Designing a minibinder against the bacterial RNA polymerase alpha subunit

This site on the alpha subunit of bacterial DNA-directed RNA polymerase mixes hydrophobic side chains with acidic and basic ones. A binder has to cover the nonpolar patches without burying the neighbouring charges unpaired.

Target sequence: MKANFKITAIAETKDFGKFEISPLETGYGLTLGNALRRVLLTSLPGAAVTSILVNGVTHQFTTLQGMKEDIVELVLNLKQVRFAYSGDKPVAASIAATGPAKVKAGDIKVPATVKVINKDLCLATLADKKSSLNVKLEINSGCGYSPAKDRSASQLGEIVLDAAFTPVIRVNYAVEASRVGRSTDLDKLVLEIYTDGSLKPAQALKDAAGILITYFTQVVHPTFAKEEKRAVTVTDDNEVLKLSVEELDLPTRIANALKKGGYAYVKDFSSASREEIAKVKNLGDKSIDIILKKLKNKGIEIK

The starting design, a 77-residue helical minibinder: MDRERERQERILKIEIEKLARKVERKGANEEQRRLLKLIQRMFRFFKRVEFEILQKHLYEEILDDIAFLEFELEESQ

A model of the two together, with the target as the first chain:
């Protein structure tokens, strides 16, 4: 079956596009709509602030004298700043502002390789001439969404931000009935894409489709994991998990310590981390390295 | 999607109002009152966020903070 549909741009600006995709075989409106929406929202590359340092502030649950917003609100506003940046290295940026003023995204000092898109976004309000805001920002490129909890602060006072790298703000779609000649029950997909202006909606659609192609190409031409070849010596994973720790060829003292710590079988390691295993009495770092090596030889990897 | 956002806003509004009444009834300490104010601020931000991916994560984060504060209040500390 060949895909003979057409894509029509009903409307397109720098930050909004409305597209009709038809005719599609029945059900493919939902198939394409769901797949494209998920990839558009989660997987496109872009740039965002990933961390900040605010002069006079050591953590985000405080205030800055003379600023209307507290630091949490400043952080929330900074999460919404949009950048155009195509490099792959971190970029340093800064804010240096003195009141009275509304500090806007456009007031962020960026290198020539970076452009602030939504320059009018208000970040903070400084009350008077005695009020100042001095911020060092780190801008990174990335894909999709990177929660702050998945990253660690590298210095005292650094505030790590949730980063939405995707240039796509919102995606709506609807599936309508389509009729082509005598054919009935065909689908028409109507797709609305809102971007931050760093990427045109038609290009976003194309890029999202390209990502899906790479995933489906991998399904069509599969690459099997190397672990499969070790496991494919026809060893059932359940069989390995039933092994006792004595069957791992560990020194007797290590095996005994593991059993006293509640690790009698290989299955007992299935949800354990190195840190959890290290809590077992009478196990030093060298013993833990031996344990992890023997588990890895059986196809169990501890992070 | 507009219906899902409206549903989420209604859920958060109801849960935060219930939490606020519990904070007053139980005589919450200063730290617990600060957490309530943070939750209320996060909800105001949630109502004005345009990015769907941020909306999704904020919704989950606000619910987690509500559950944590409720747990703290029941522990009498």
């Amino acid at each position: 079956m060949k895909a003979n549909f057409k894509i029509t741009a009903i409307a397109e600006t720098k930050d909004f596009g409305k597209f009709e995709i038809s005719p599609l075989e029945t059900g493919y409106g939902l198939t394409l709509g769901n797949a494209l929406r998920r990839v558009l929202l989660t997987s496109l590359p872009g740039a965002a602030v990933t961390s900040i340092l605010v002069n006079g502030v050591t953590h985000q649950f405080t205030t800055l004298q003379g600023m209307k917003e507290d630091i949490v609100e400043l952080v929330l506003n900074l999460k919404q700043v949009r950048f155009a940046y195509s490099g792959d290295k971190p970029v340093a940026a800064s804010i240096a502002a003195t009141g009275p003023a509304k500090v806007k995204a456009g007031d962020i000092k960026v290198p020539a390789t970076v452009k602030v898109i939504n320059k009018d976004l208000c970040l903070a309000t400084l009350a008077d001439k005695k009020s100042s805001l001095n911020v060092k920002l780190e801008i990174n490129s990335g894909c999709g969404y990177s929660p702050a909890k998945d990253r660690s602060a590298s210095q005292l006072g650094e505030i790590v931000l949730d980063a939405a790298f995707t240039p796509v703000i919102r995606v709506n779609y609807a599936v309508e009935a389509s009729r082509v000649g005598r054919s009935t029950d065909l689908d028409k997909l109507v797709l609305e894409i809102y971007t931050d202006g760093s990427l045109k909606p038609a290009q976003a659609l194309k890029d999202a489709a390209g990502i899906l192609i790479t995933y489906f190409t991998q399904v069509v031409h599969p690459t099997f994991a190397k672990e499969e070849k070790r496991a494919v010596t026809v060893t059932d994973d359940n069989e390995v998990l039933k092994l006792s720790v004595e069957e791992l060829d560990l020194p007797t003292r290590i095996a005994n310590a593991l059993k006293k710590g509640g690790y009698a079988y290989v299955k007992d390691f299935s949800s354990a981390s190195r840190e959890e295993i290290a809590k077992v009495k009478n196990l030093g770092d060298k013993s833990i390295d031996i344990i992890l090596k023997k588990l890895k030889n059986k196809g169990i990897e501890i992070k | 999607m507009d219906r899902e956002r409206e549903r989420q806003e209604r859920i958060l509004k109801i849960e935060i109002e219930k939490l606020a009444r519990k904070v007053e009834r139980k005589g919450a300490n200063e730290e617990q009152r600060r957490l309530l104010k943070l939750i209320q601020r996060m909800f105001r931000f949630f109502k004005r966020v345009e990015f769907e991916i941020l909306q999704k994560h904020l919704y989950e984060e606000i619910l987690d903070d509500i559950a944590f504060l409720e747990f703290e209040l029941e522990e009498s500390q």

All structures and binding effects here are computed, and it would take experiments to confirm them.

Initially, the binder's second helix sets L38 against target F61 and V72, and F45 against target L76 and Q80, while its R41 and R48 form salt bridges with target D70 and E73. Binder F51, in the following loop, touches target R82, V168 and I169. On the third helix, E52 pairs with target R37, I53 and H57 rest against target Y145, and E61 lies near the like-charged target D162. Each mutant is made from, and compared with, the best design so far.

1. H57F leaves predicted binding about the same and is not kept. Both rings lie against target Y145, which suggests that histidine's polar nitrogens are not essential at this third-helix position.

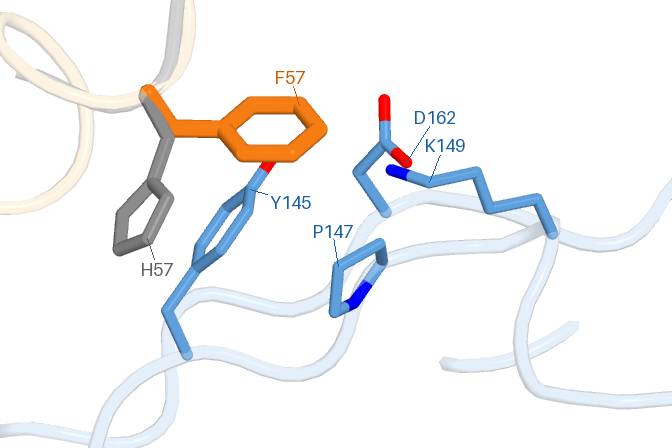
H57F beside target Y145 and D162, with the old side chain in gray, the new one in orange and target residues in blue. These views use one predicted model apiece and draw its polar contacts as dashes; the text goes by what most predictions agree on, which may be fewer bonds.

2. I53W gives a predicted loss and is dropped. Isoleucine sits against target Y145, whereas the mutant cannot be placed reliably on the target. The indole may be too bulky, but there are no dependable new contacts to confirm that.

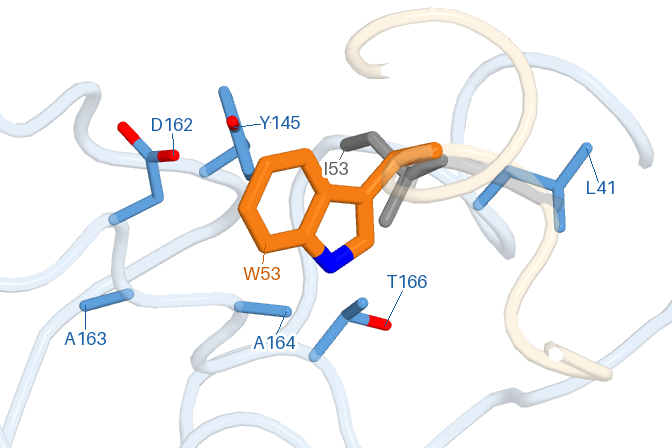
I53W laid onto the earlier design's pose, near target L41, Y145 and T166.

3. For E52W/A67D, the predicted effect is positive, and both substitutions are carried forward. Binder residue 52 gives up its salt bridge to target R37 and its contacts with R170 and V171, but still touches L41 and keeps its backbone hydrogen bond with I169. Farther along the third helix, D67 forms a salt bridge with target R253, where alanine had no stable partner. The larger nonpolar surface, the new charge pair or both could be responsible.

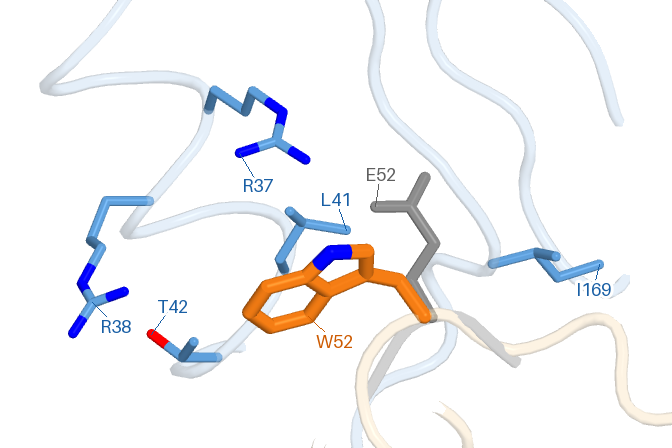
E52W among target R37, L41, T42 and I169.

4. V49A is inferior by the score, so valine stays. Either side chain only grazes target Q80, and the contacts do not explain the difference. Valine may help shape the binder's loop.

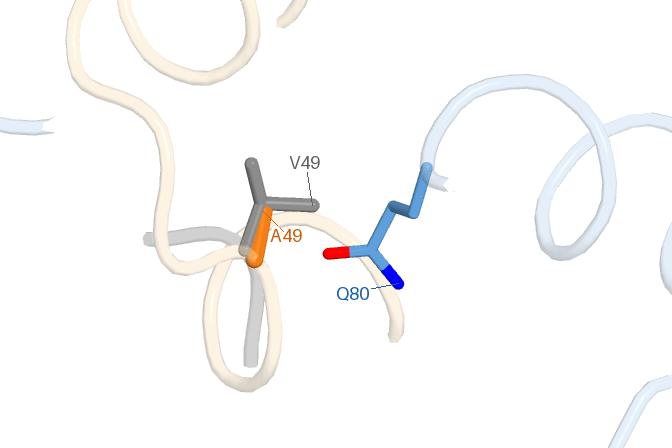
V49A next to target Q80.

5. F45M/V49Q has a negative predicted effect and is discarded. M45 keeps the contact with target L76 but loses Q80, which Q49 only brushes. Target E73 also switches its salt bridge from binder R48 to R41. A flexible methionine may cover this target helix less well than a flat ring, though losing V49 could also account for the result.

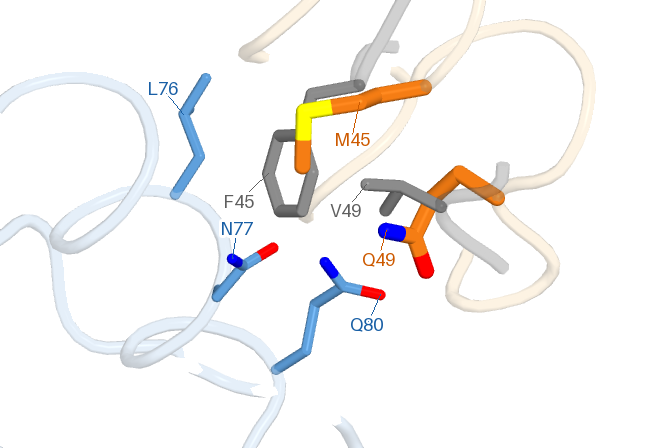
F45M/V49Q facing target L76, N77 and Q80.

6. E4K/F71M makes no appreciable predicted difference, and neither substitution is kept. Binder residue 4, on the first helix, has no stable target contact with either charge. M71 loses the contact that F71 makes with target I290, hinting that it contributes little.

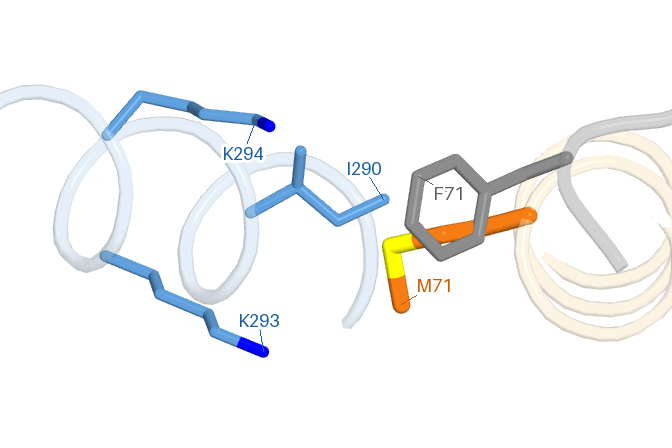
F71M near target I290, K293 and K294.

7. F71Y is level by the score, so F71 remains. Tyrosine also fails to hold the contact with target I290, and this single substitution is cleaner evidence that the contact is dispensable.

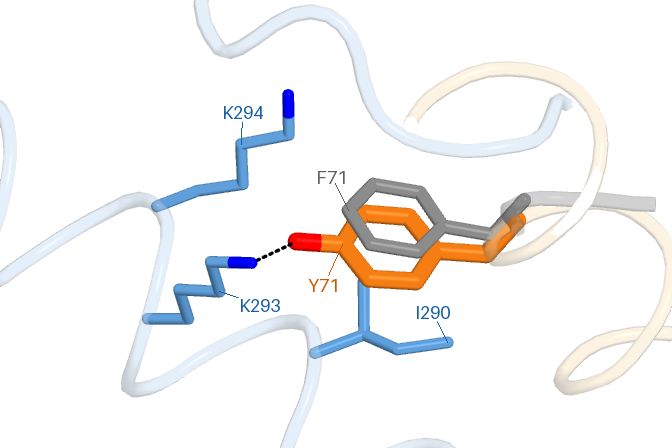
F71Y alongside target I290, K293 and K294.

8. With L63F, the predicted effect is neutral and leucine is retained. L63, on the third helix, leans against target R253, while phenylalanine finds no lasting partner. That leucine contact appears to matter little.

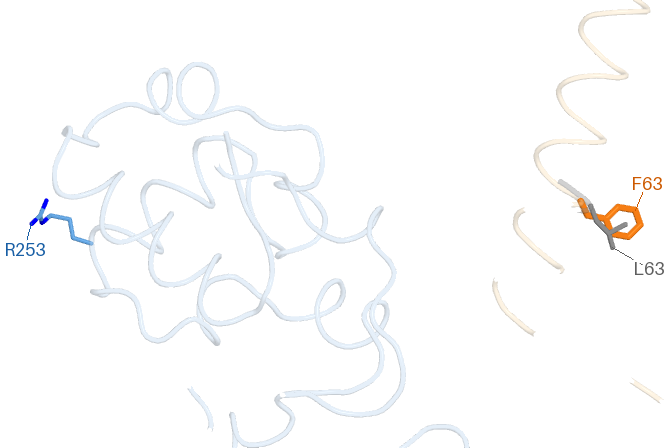
L63F near target R253.

9. R48E/L63E brings neither a predicted gain nor a loss and is set aside. Reversing the charge at binder position 48 removes the salt bridge to target E73 and the hydrogen bond to N77. Meanwhile, E63 stays against target R253 and adds a hydrogen bond involving the backbone, and binder R41 and E60 pick up contacts with target E73 and N282, respectively. These changes may cancel, or each may be minor.

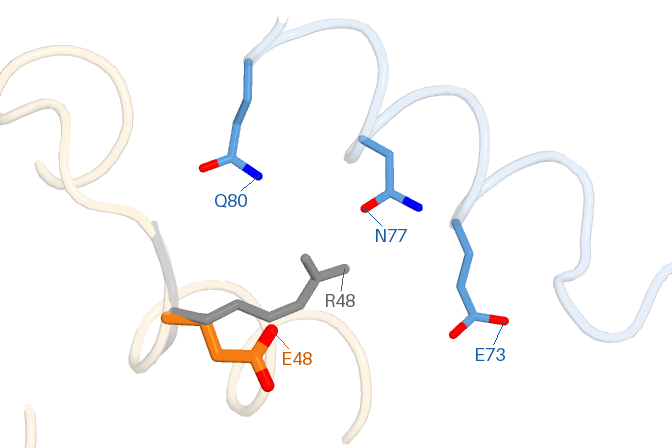
R48E opposite target E73, N77 and Q80.

10. E15Q scores about the same as the best design so far and is not adopted. The neutral amide loses the salt bridge from the first helix to target R253, and the binder shifts its position. That bridge seems optional, although the movement complicates the comparison.

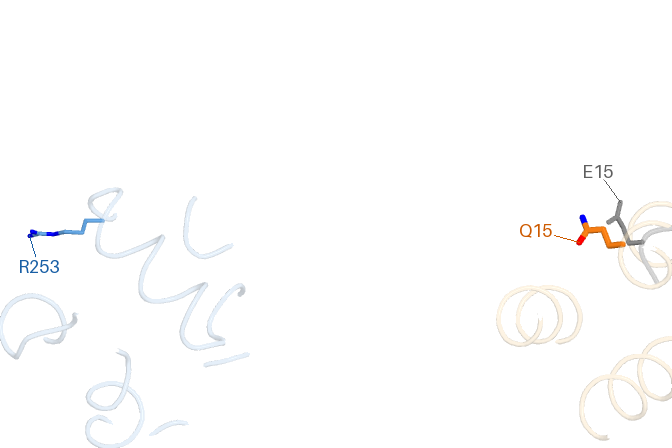
E15Q beside target R253.

11. L58V yields a predicted gain and is carried forward. Neither residue at this third-helix position makes a stable target contact, so the interface offers no direct explanation. The smaller side chain might alter how the binder's own helices fit together.

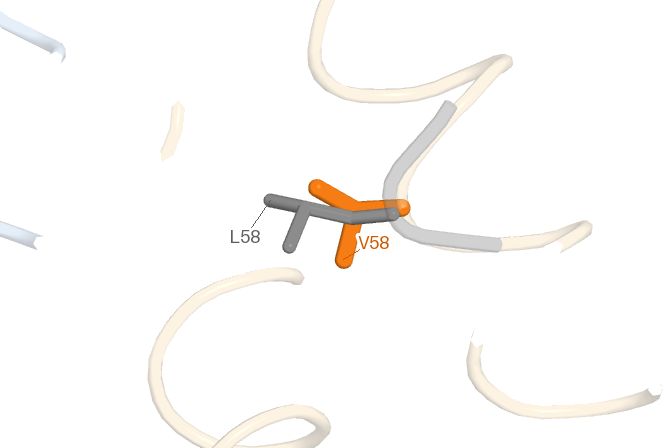
L58V, with no target residue close enough to be drawn.

12. F68Y leaves the prediction essentially unchanged and is not kept. The ring, on the third helix, still lies against target K286 but loses I290, while binder I53 gains a contact with target T42. The added hydroxyl shows no evident benefit.

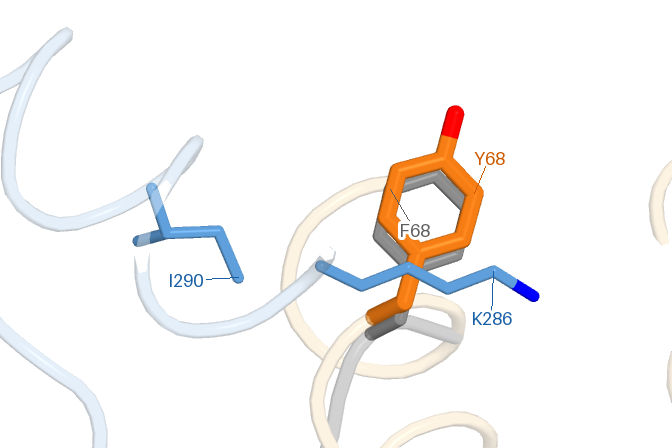
F68Y next to target K286 and I290.

13. F51V is superior by the score and joins the best design so far. Valine keeps the contact with target R82 but gives up V168, I169 and D196. Elsewhere, binder E4 forms a salt bridge with target R37, F45 reaches target K79 and I53 reaches target T42, while L54 leaves target A164. A smaller loop residue may let the surrounding helices settle more favorably, even though it touches less of the target itself.

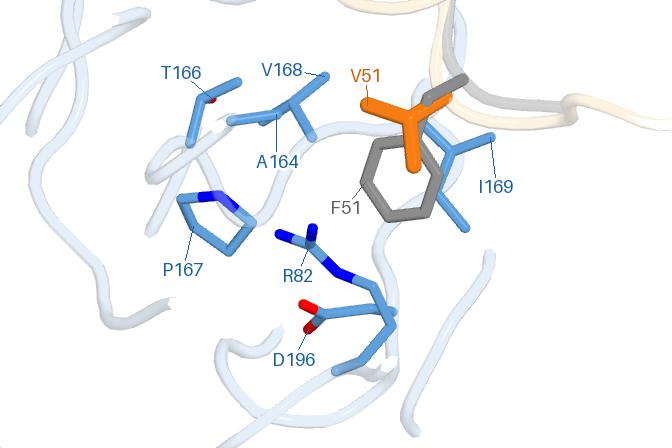
F51V amid target R82, V168, I169 and D196.

14. W52F/H57Y produces a predicted loss, so W52 and H57 stay. F52 preserves the contact with target L41 and the backbone hydrogen bond to I169, and Y57 still meets target Y145. The salt bridge from binder E4 to target R37 disappears, but the local contacts explain little, and neither substitution can be blamed alone.

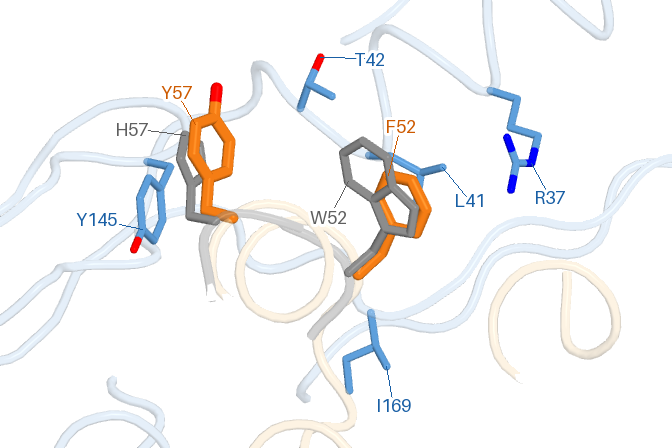
W52F/H57Y with target R37, L41, Y145 and I169.

15. The predicted effect of L63A is neutral, and it is not carried forward. Alanine still touches target R253 and adds a hydrogen bond involving the backbone. Binder E15 pairs with R253 too, and binder D64 engages target K286. The bridge from E4 to target R37 is lost here as well, so it is probably either minor or replaceable.

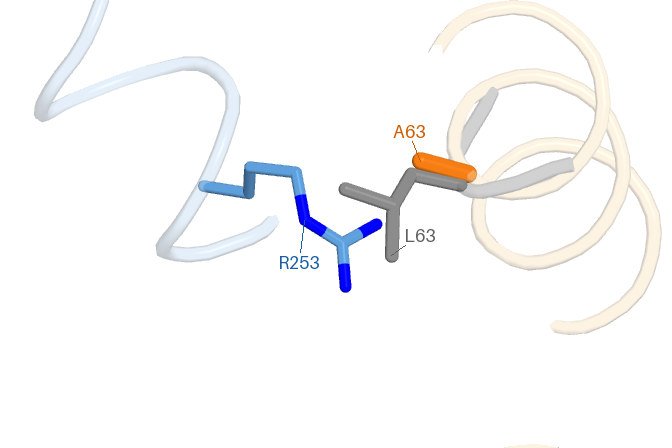
L63A alongside target R253.

16. R41Y is inferior by the score, and arginine is retained. R41 forms a salt bridge with target D70 while lying across V72 and L76. Tyrosine touches and hydrogen-bonds to D70 but loses the charge pairing and those hydrophobic contacts. Binder M42 and F45 also lose target L76 and K79, respectively, and the E4 bridge breaks. New contacts from binder L38 to target F61 and V72 apparently do not compensate. Arginine probably suits this spot because it combines a charged tip with a long aliphatic stem.

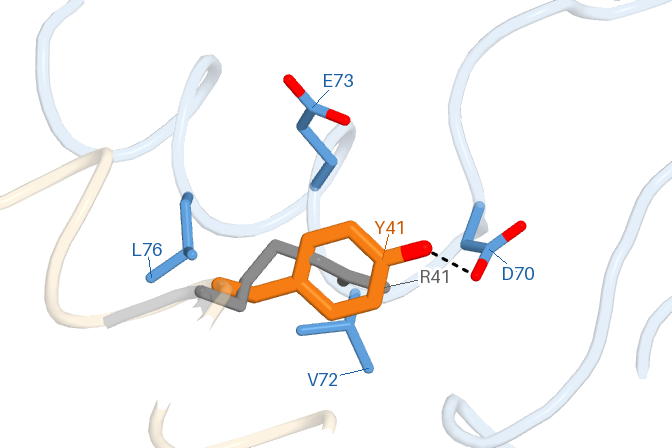
R41Y facing target D70, V72 and L76.

The best design overall is mutant 13, which carries F51V/E52W/L58V/A67D. It shows a large predicted gain over the start, and its interface is modelled with confidence.

Final sequence: MDRERERQERILKIEIEKLARKVERKGANEEQRRLLKLIQRMFRFFKRVEVWILQKHVYEEILDDIDFLEFELEESQ

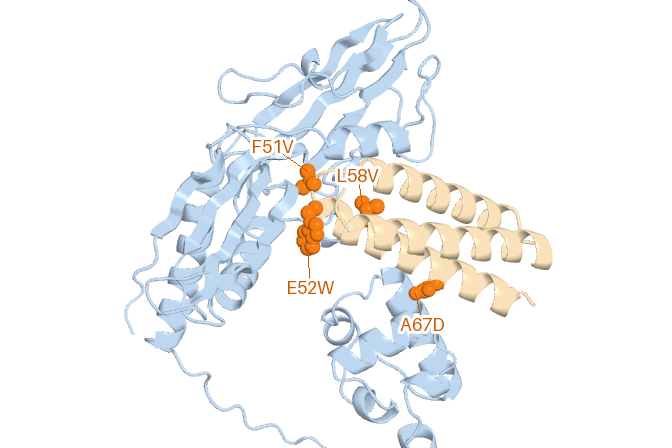
The final complex, with the target in pale blue, the binder in pale orange and the substituted side chains as orange spheres.

On the binder's second helix, the predictions favor arginine at 41 to span target D70, V72 and L76, with M42 and F45 covering the nonpolar surface around L76. In the loop, they favor valine at both 49 and 51. On the third helix, they favor isoleucine at 53 against target T42 and Y145, histidine or phenylalanine at 57, and valine at 58. Tryptophan at 52, against target L41 and backbone-bonded to I169, and aspartate at 67, opposite target R253, are supported only as a pair.

Binder positions 15, 63, 68 and 71 tolerate the replacements tried. The predictions argue against tyrosine at 41, alanine at 49 and tryptophan at 53, as well as the combinations F45M/V49Q and W52F/H57Y.